# Side-chain preferences of a nanobody designed against a Catellatospora XRE family regulator

The target is an XRE family transcriptional regulator from Catellatospora, possibly a single domain of it: MPSRQMPHFAERYNRLVEAIRPGGVRQTDELVARAVEVSAQYIGMLRTGKRANPSHGLLRRIAAHFGVDVAYFLDPARAAAIDGELELLGALRDARVRRVAYRLTGLSPASLDLAAEVVERLRALEGLYDDQ

The starting binder is a nanobody (VHH): QVQLVESGGGLVQAGGSLRLSCAASGRTFSIDSMGWFRQAPGKEREFVAVVFWSDGFTDYAHSVKGRFTISRDNAKNTVYLQMNSLKPEDTAVYYCAVDLDDEYSPKDFYWGQGTQVTVSS

Numbering is sequential along each chain and follows no antibody scheme. The site on the target comprises the helical residues Q41, Y42, M45, H56, G57, R60 and R61 and the loop residues R4, E37, V38, S39, R51, N53 and S55. In the starting design, the binder's CDR2 meets target S39, Q41, Y42, M45 and R51, while its acidic CDR3 meets target R4, S55, H56, R60 and R61. CDR1 reaches target R4 and S55, and framework aromatics rest against target E37 and S39.

All structures and effects described here come from structure prediction, and none from binding experiments. Each trial edits the baseline, the best design up to that point, and is judged against it. Edits are carried forward only where stated.

## The CDR2 face and the CDR3 loop

Trial 1 combines F52→L with D99→S and is predicted to diminish binding. In the baseline, binder F52 lies against target Y42, while binder D99 forms a hydrogen bond to target S55 and a salt bridge with target R61. The variant cannot be placed reliably on the target. Losing the ring, the charge or both could be responsible.

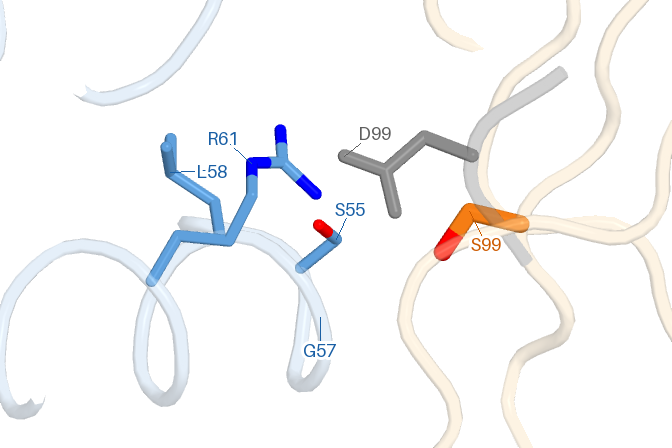
The D99→S edit near target S55, G57, L58 and R61, with the old side chain in gray, the new one in orange and target residues in blue. These views use one predicted model apiece and draw its polar contacts as dashes; the text follows the consensus of the predictions, so the two can differ.

In trial 2, F57→L is predicted to be damaging. Binder F57 rests on target M45, and with leucine no dependable binding arrangement emerges. Since leucine is also hydrophobic, the result suggests that this position benefits from the breadth of a ring.

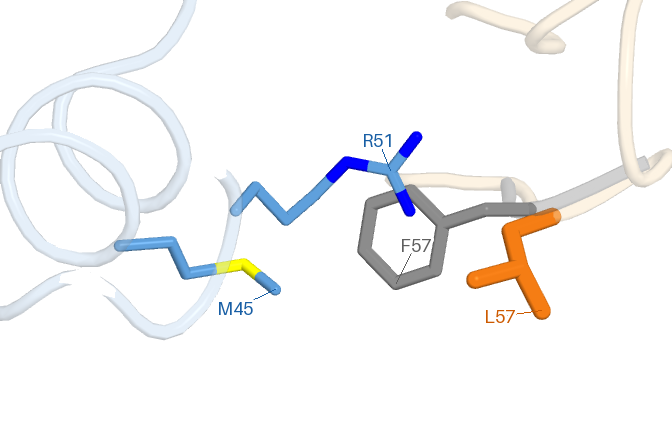
The F57→L edit, overlaid on the baseline pose, with target M45 and R51.

Trial 3, K107→Y, is predicted to diminish binding. Binder K107 only grazes target R60, yet the tyrosine variant has an uncertain position on the target. So marginal a contact does not explain the result.

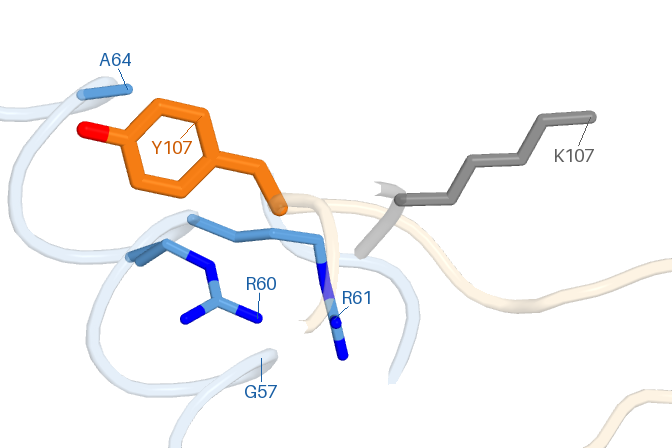
The K107→Y edit, overlaid on the baseline pose, with target G57, R60, R61 and A64.

Together, D59→T and D99→V in trial 4 are predicted to be damaging. Binder D59 hydrogen-bonds to target S39 and leans on target Q41, while binder D99 engages target S55 and R61. The new contacts are unresolved. Both edits replace a carboxylate with a neutral, β-branched side chain, and their effects cannot be separated.

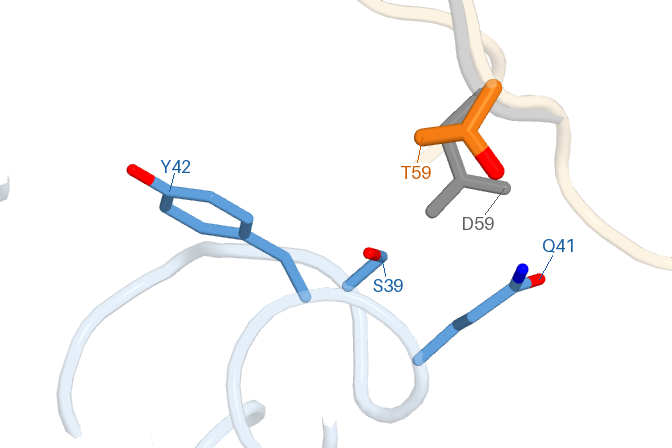
The D59→T edit, overlaid on the baseline pose, with target S39, Q41 and Y42.

Trial 5 combines F57→W with E103→Q and is predicted to boost binding. Binder W57 keeps the phenylalanine's contact with target M45 and also reaches target Y42. Binder Q103 stays against target H56 and adds a backbone hydrogen bond with target R60. The larger indole plausibly covers the methionine and tyrosine patch more fully, although either edit could supply the gain. Both enter the baseline.

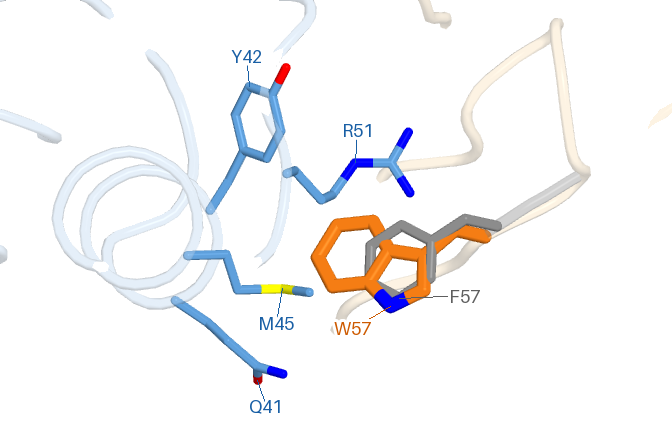
The F57→W edit with target Q41, Y42, M45 and R51.

In trial 6, F52→I is predicted to diminish binding. The edit removes the binder ring that meets target Y42, and the complex is no longer modelled with confidence. Together with the leucine variant of trial 1, this suggests that the tyrosine is better matched by an aromatic partner than by a branched aliphatic one.

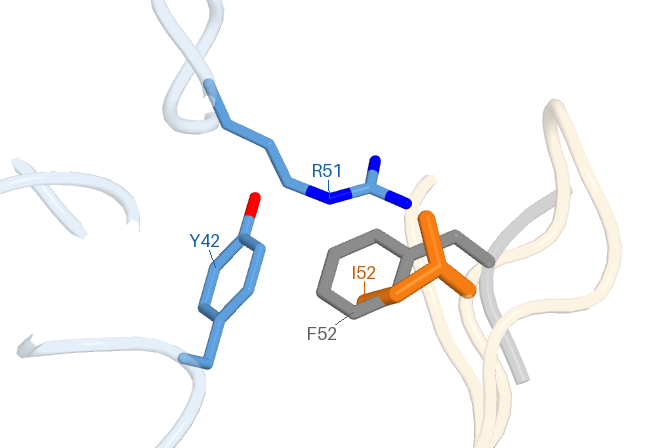
The F52→I edit with target Y42 and R51.

## CDR3 around target E37, R60 and R61

Trial 7 introduces Q103→P and F109→K, a pair predicted to be damaging. In the baseline, binder Q103 contacts target H56 and R60, and binder F109 lies against target E37 and R61. The variant has no well-defined placement. Proline restricts the backbone and lacks an amide hydrogen, while lysine trades a flat ring for a flexible charge, so either could unsettle the loop.

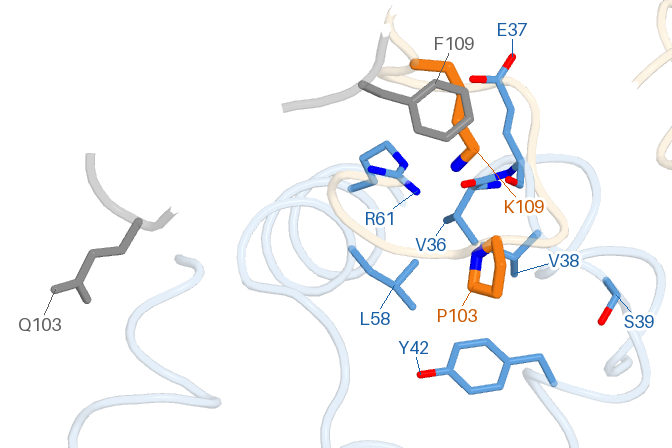
The Q103→P and F109→K edits, overlaid on the baseline pose, with target residues including E37, V38, Y42 and R61.

D99→R, in trial 8, is predicted to diminish binding sharply. The binder's aspartate pairs with target R61 and hydrogen-bonds to target S55, whereas the arginine variant yields no trustworthy contacts. A long, positive side chain probably suffers both crowding and repulsion beside the target arginine.

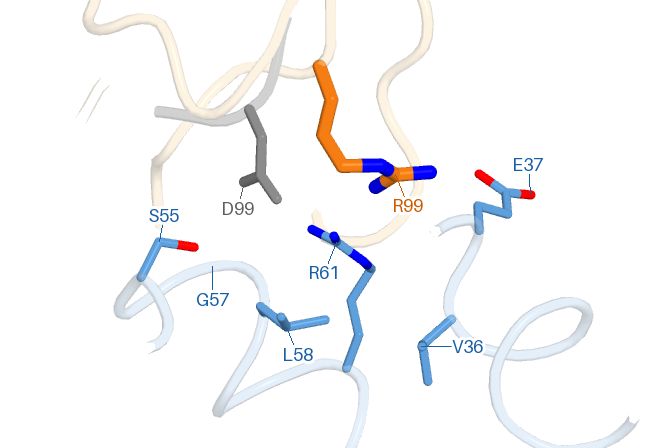
The D99→R edit with target residues including S55, G57, L58 and R61.

In trial 9, D99→T with S105→D is predicted to be highly damaging. Binder S105 only brushes target R60, and threonine cannot reproduce the salt bridge from binder D99 to target R61. How the variant sits on the target is unclear. Every variant lacking D99 has fared poorly, which casts suspicion on the threonine, although this trial does not isolate it.

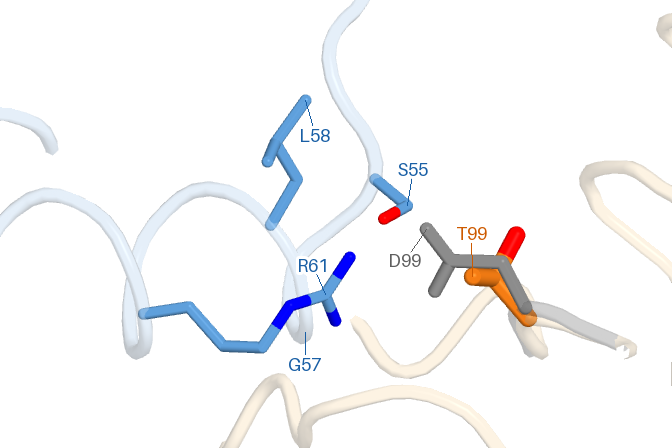
The D99→T edit, overlaid on the baseline pose, with target S55, G57, L58 and R61.

F109→R, in trial 10, is predicted to boost binding greatly and joins the baseline. The phenylalanine's packing against target E37 and R61 gives way to a hydrogen bond from binder R109 to the backbone of target E37. Arginine's reach and multiple donor groups suit such a bond, which may underlie the gain.

The contacts do not fully explain so large an effect, however. The new charge lies close to the like charge of target R61, and three binder residues lose hydrogen bonds: D99 with target S55, D101 with target H56, and Q103 with target R60.

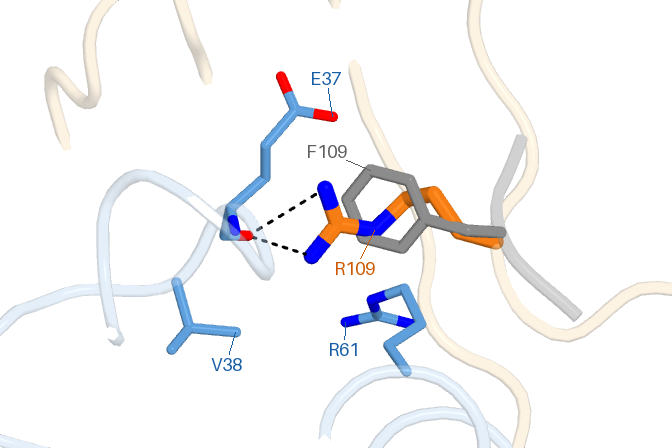
The F109→R edit with target E37, V38 and R61.

Trial 11 pairs D59→E with D108→N and is predicted to be severely damaging. Binder E59 still touches target S39 and Q41 but loses the hydrogen bond to the serine, perhaps because it is too long. Binder D108 now lies against target G57 and R61 and forms a salt bridge with the latter. Its replacement keeps the glycine contact but exchanges the bridge for a hydrogen bond to target R60. Either change could account for the decline.

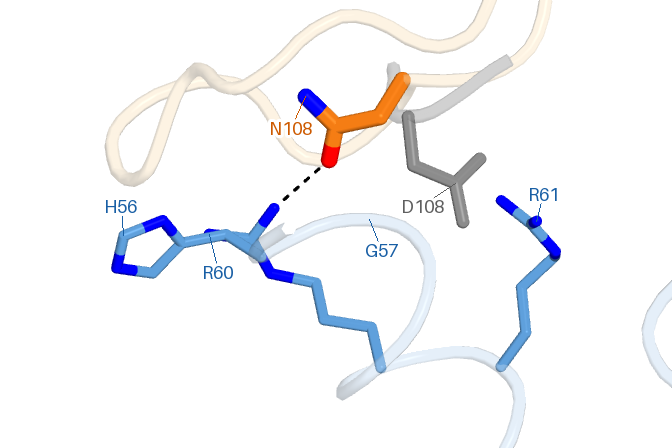
The D108→N edit with target H56, G57, R60 and R61.

In trial 12, D108→Q is predicted to diminish binding greatly. Binder Q108 rests on target G57 and R60, without the aspartate's salt bridge to target R61. The binder also shifts, and its D101 loses a salt bridge with target R4. A short, acidic side chain at position 108 may therefore help to seat CDR3 on this basic surface.

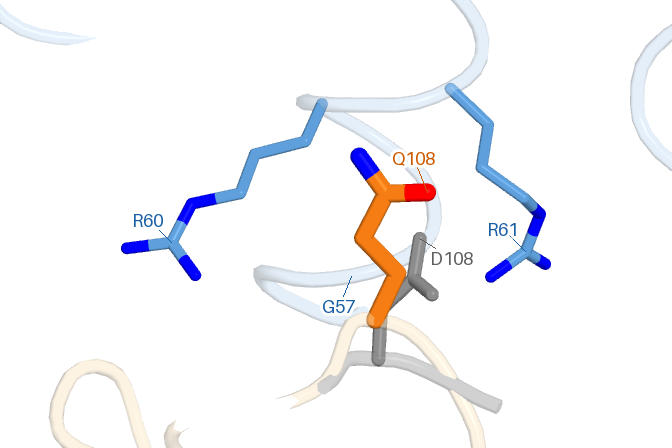
The D108→Q edit with target G57, R60 and R61.

Trial 13, L100→N, is predicted to be tolerated, with little net change, and is not retained. Both side chains make only glancing contact with target S55, which may explain the indifference. The salt bridge from binder D108 to target R61 also disappears, so that particular pairing seems dispensable.

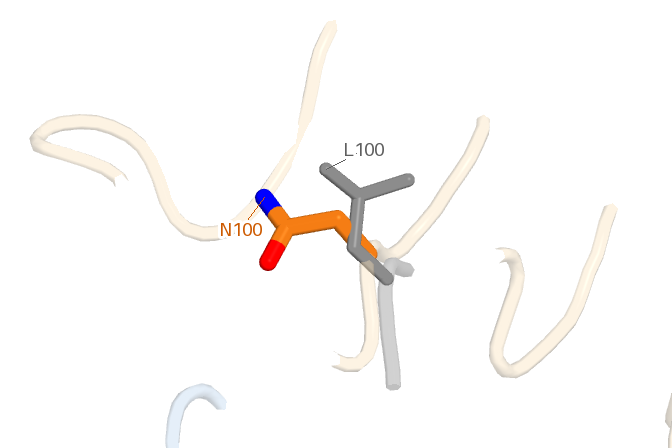
The L100→N edit in the binder's CDR3.

## The CDR2 face and the surroundings of target R60

In trial 14, W57→Q is predicted to be highly damaging. In the current baseline, binder W57 spreads across target Q41, Y42, M45 and R51. Glutamine offers only a hydrogen bond to target R51, against which binder F52 now also settles. These additions apparently cannot replace a broad aromatic surface, in keeping with the leucine result of trial 2.

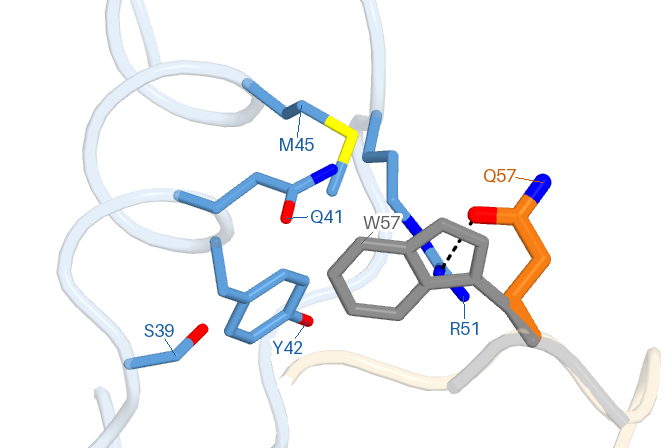
The W57→Q edit with target S39, Q41, Y42, M45 and R51.

K107→W, in trial 15, is predicted to leave binding essentially unchanged, and the baseline stands. Neither side chain maintains contact with the target. Because tryptophan is accommodated, bulk alone is unlikely to explain the earlier tyrosine result, although that arose on a different baseline.

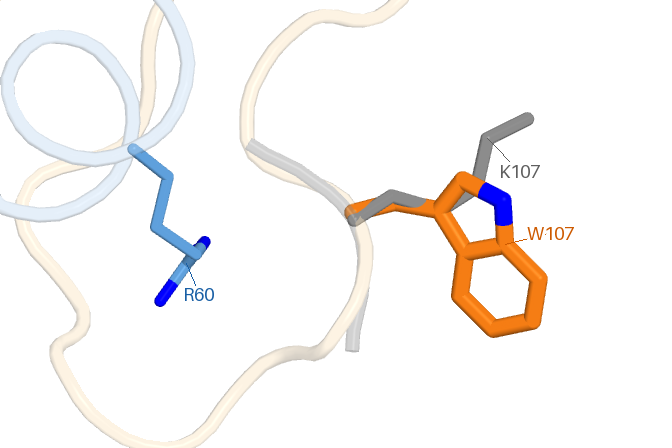
The K107→W edit with target R60.

Trial 16, D59→N, is predicted to diminish binding. Binder N59 preserves the hydrogen bond to target S39 and the packing against target Q41, and even adds a hydrogen bond to the latter. Elsewhere, binder D108 moves its salt bridge from target R61 to R60. These contacts offer no clear explanation, though the negative charge at position 59 may matter against an arginine-rich site.

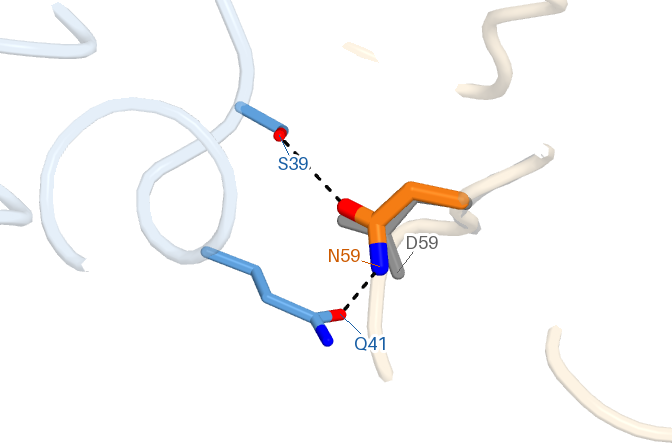
The D59→N edit with target S39 and Q41.

In trial 17, S105→D is predicted to be advantageous and is carried forward. Where serine scarcely reached target R60, binder D105 makes a backbone hydrogen bond with it, as does binder K107. Binder D108 transfers its salt bridge from target R61 to R60 and gains a backbone hydrogen bond with target R61. The added acid forms no salt bridge itself, so it may act by settling the loop against these arginines. The result also strengthens the suspicion that D99→T caused the loss in trial 9, although the baselines differ.

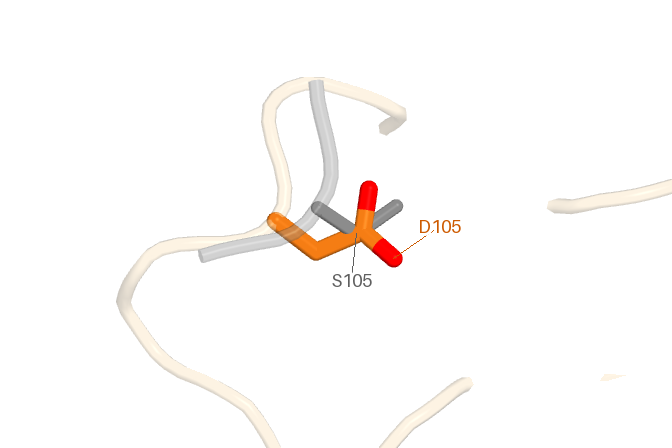
The S105→D edit in the binder's CDR3.

## The interface as a whole

The best design carries F57→W, E103→Q, S105→D and F109→R. It is predicted to bind far better than the starting nanobody, and its interface is modelled with confidence.

Its sequence is: QVQLVESGGGLVQAGGSLRLSCAASGRTFSIDSMGWFRQAPGKEREFVAVVFWSDGWTDYAHSVKGRFTISRDNAKNTVYLQMNSLKPEDTAVYYCAVDLDDQYDPKDRYWGQGTQVTVSS

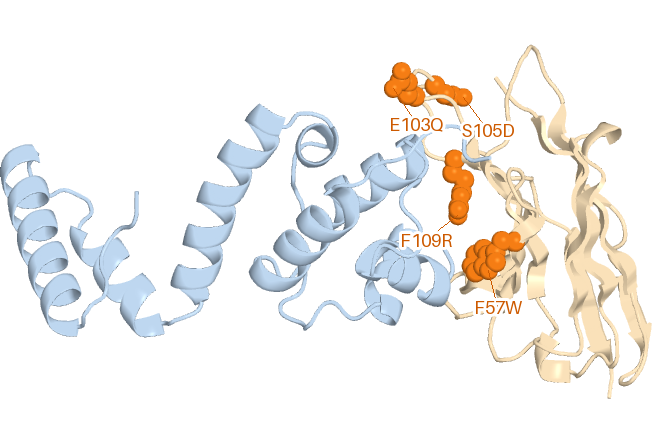
The whole final complex, with the target in pale blue, the binder in pale orange and the side chains that differ from the start as orange spheres.

In CDR2, the predictions favor aromatic cover bordered by acids. Binder F52 meets target Y42, and a large ring at binder position 57 spans target Q41, Y42, M45 and R51. Beside them, binder position 59 does best as an aspartate hydrogen-bonded to target S39.

In CDR3, they favor short acids around the target arginines: binder D99 facing target R61, and binder D105 and D108 near target R60. Positive charge is favored at binder position 109, where arginine reaches the backbone of target E37. Binder Q103 rests on target H56, though its own contribution is not isolated. Binder positions 100 and 107 allow some variation, with tyrosine at 107 an unexplained exception.

Other modelled contacts remain untested by any edit. These include the salt bridges from binder R45, D55 and D101 to target E37, R51 and R4 respectively, and the packing of binder F37, F47 and W111 along target E37 to S39.

The predictions argue against non-aromatic side chains at binder positions 52 and 57, against neutralizing or lengthening the aspartates at 59, 99 and 108, and especially against a positive charge at 99, opposite target R61.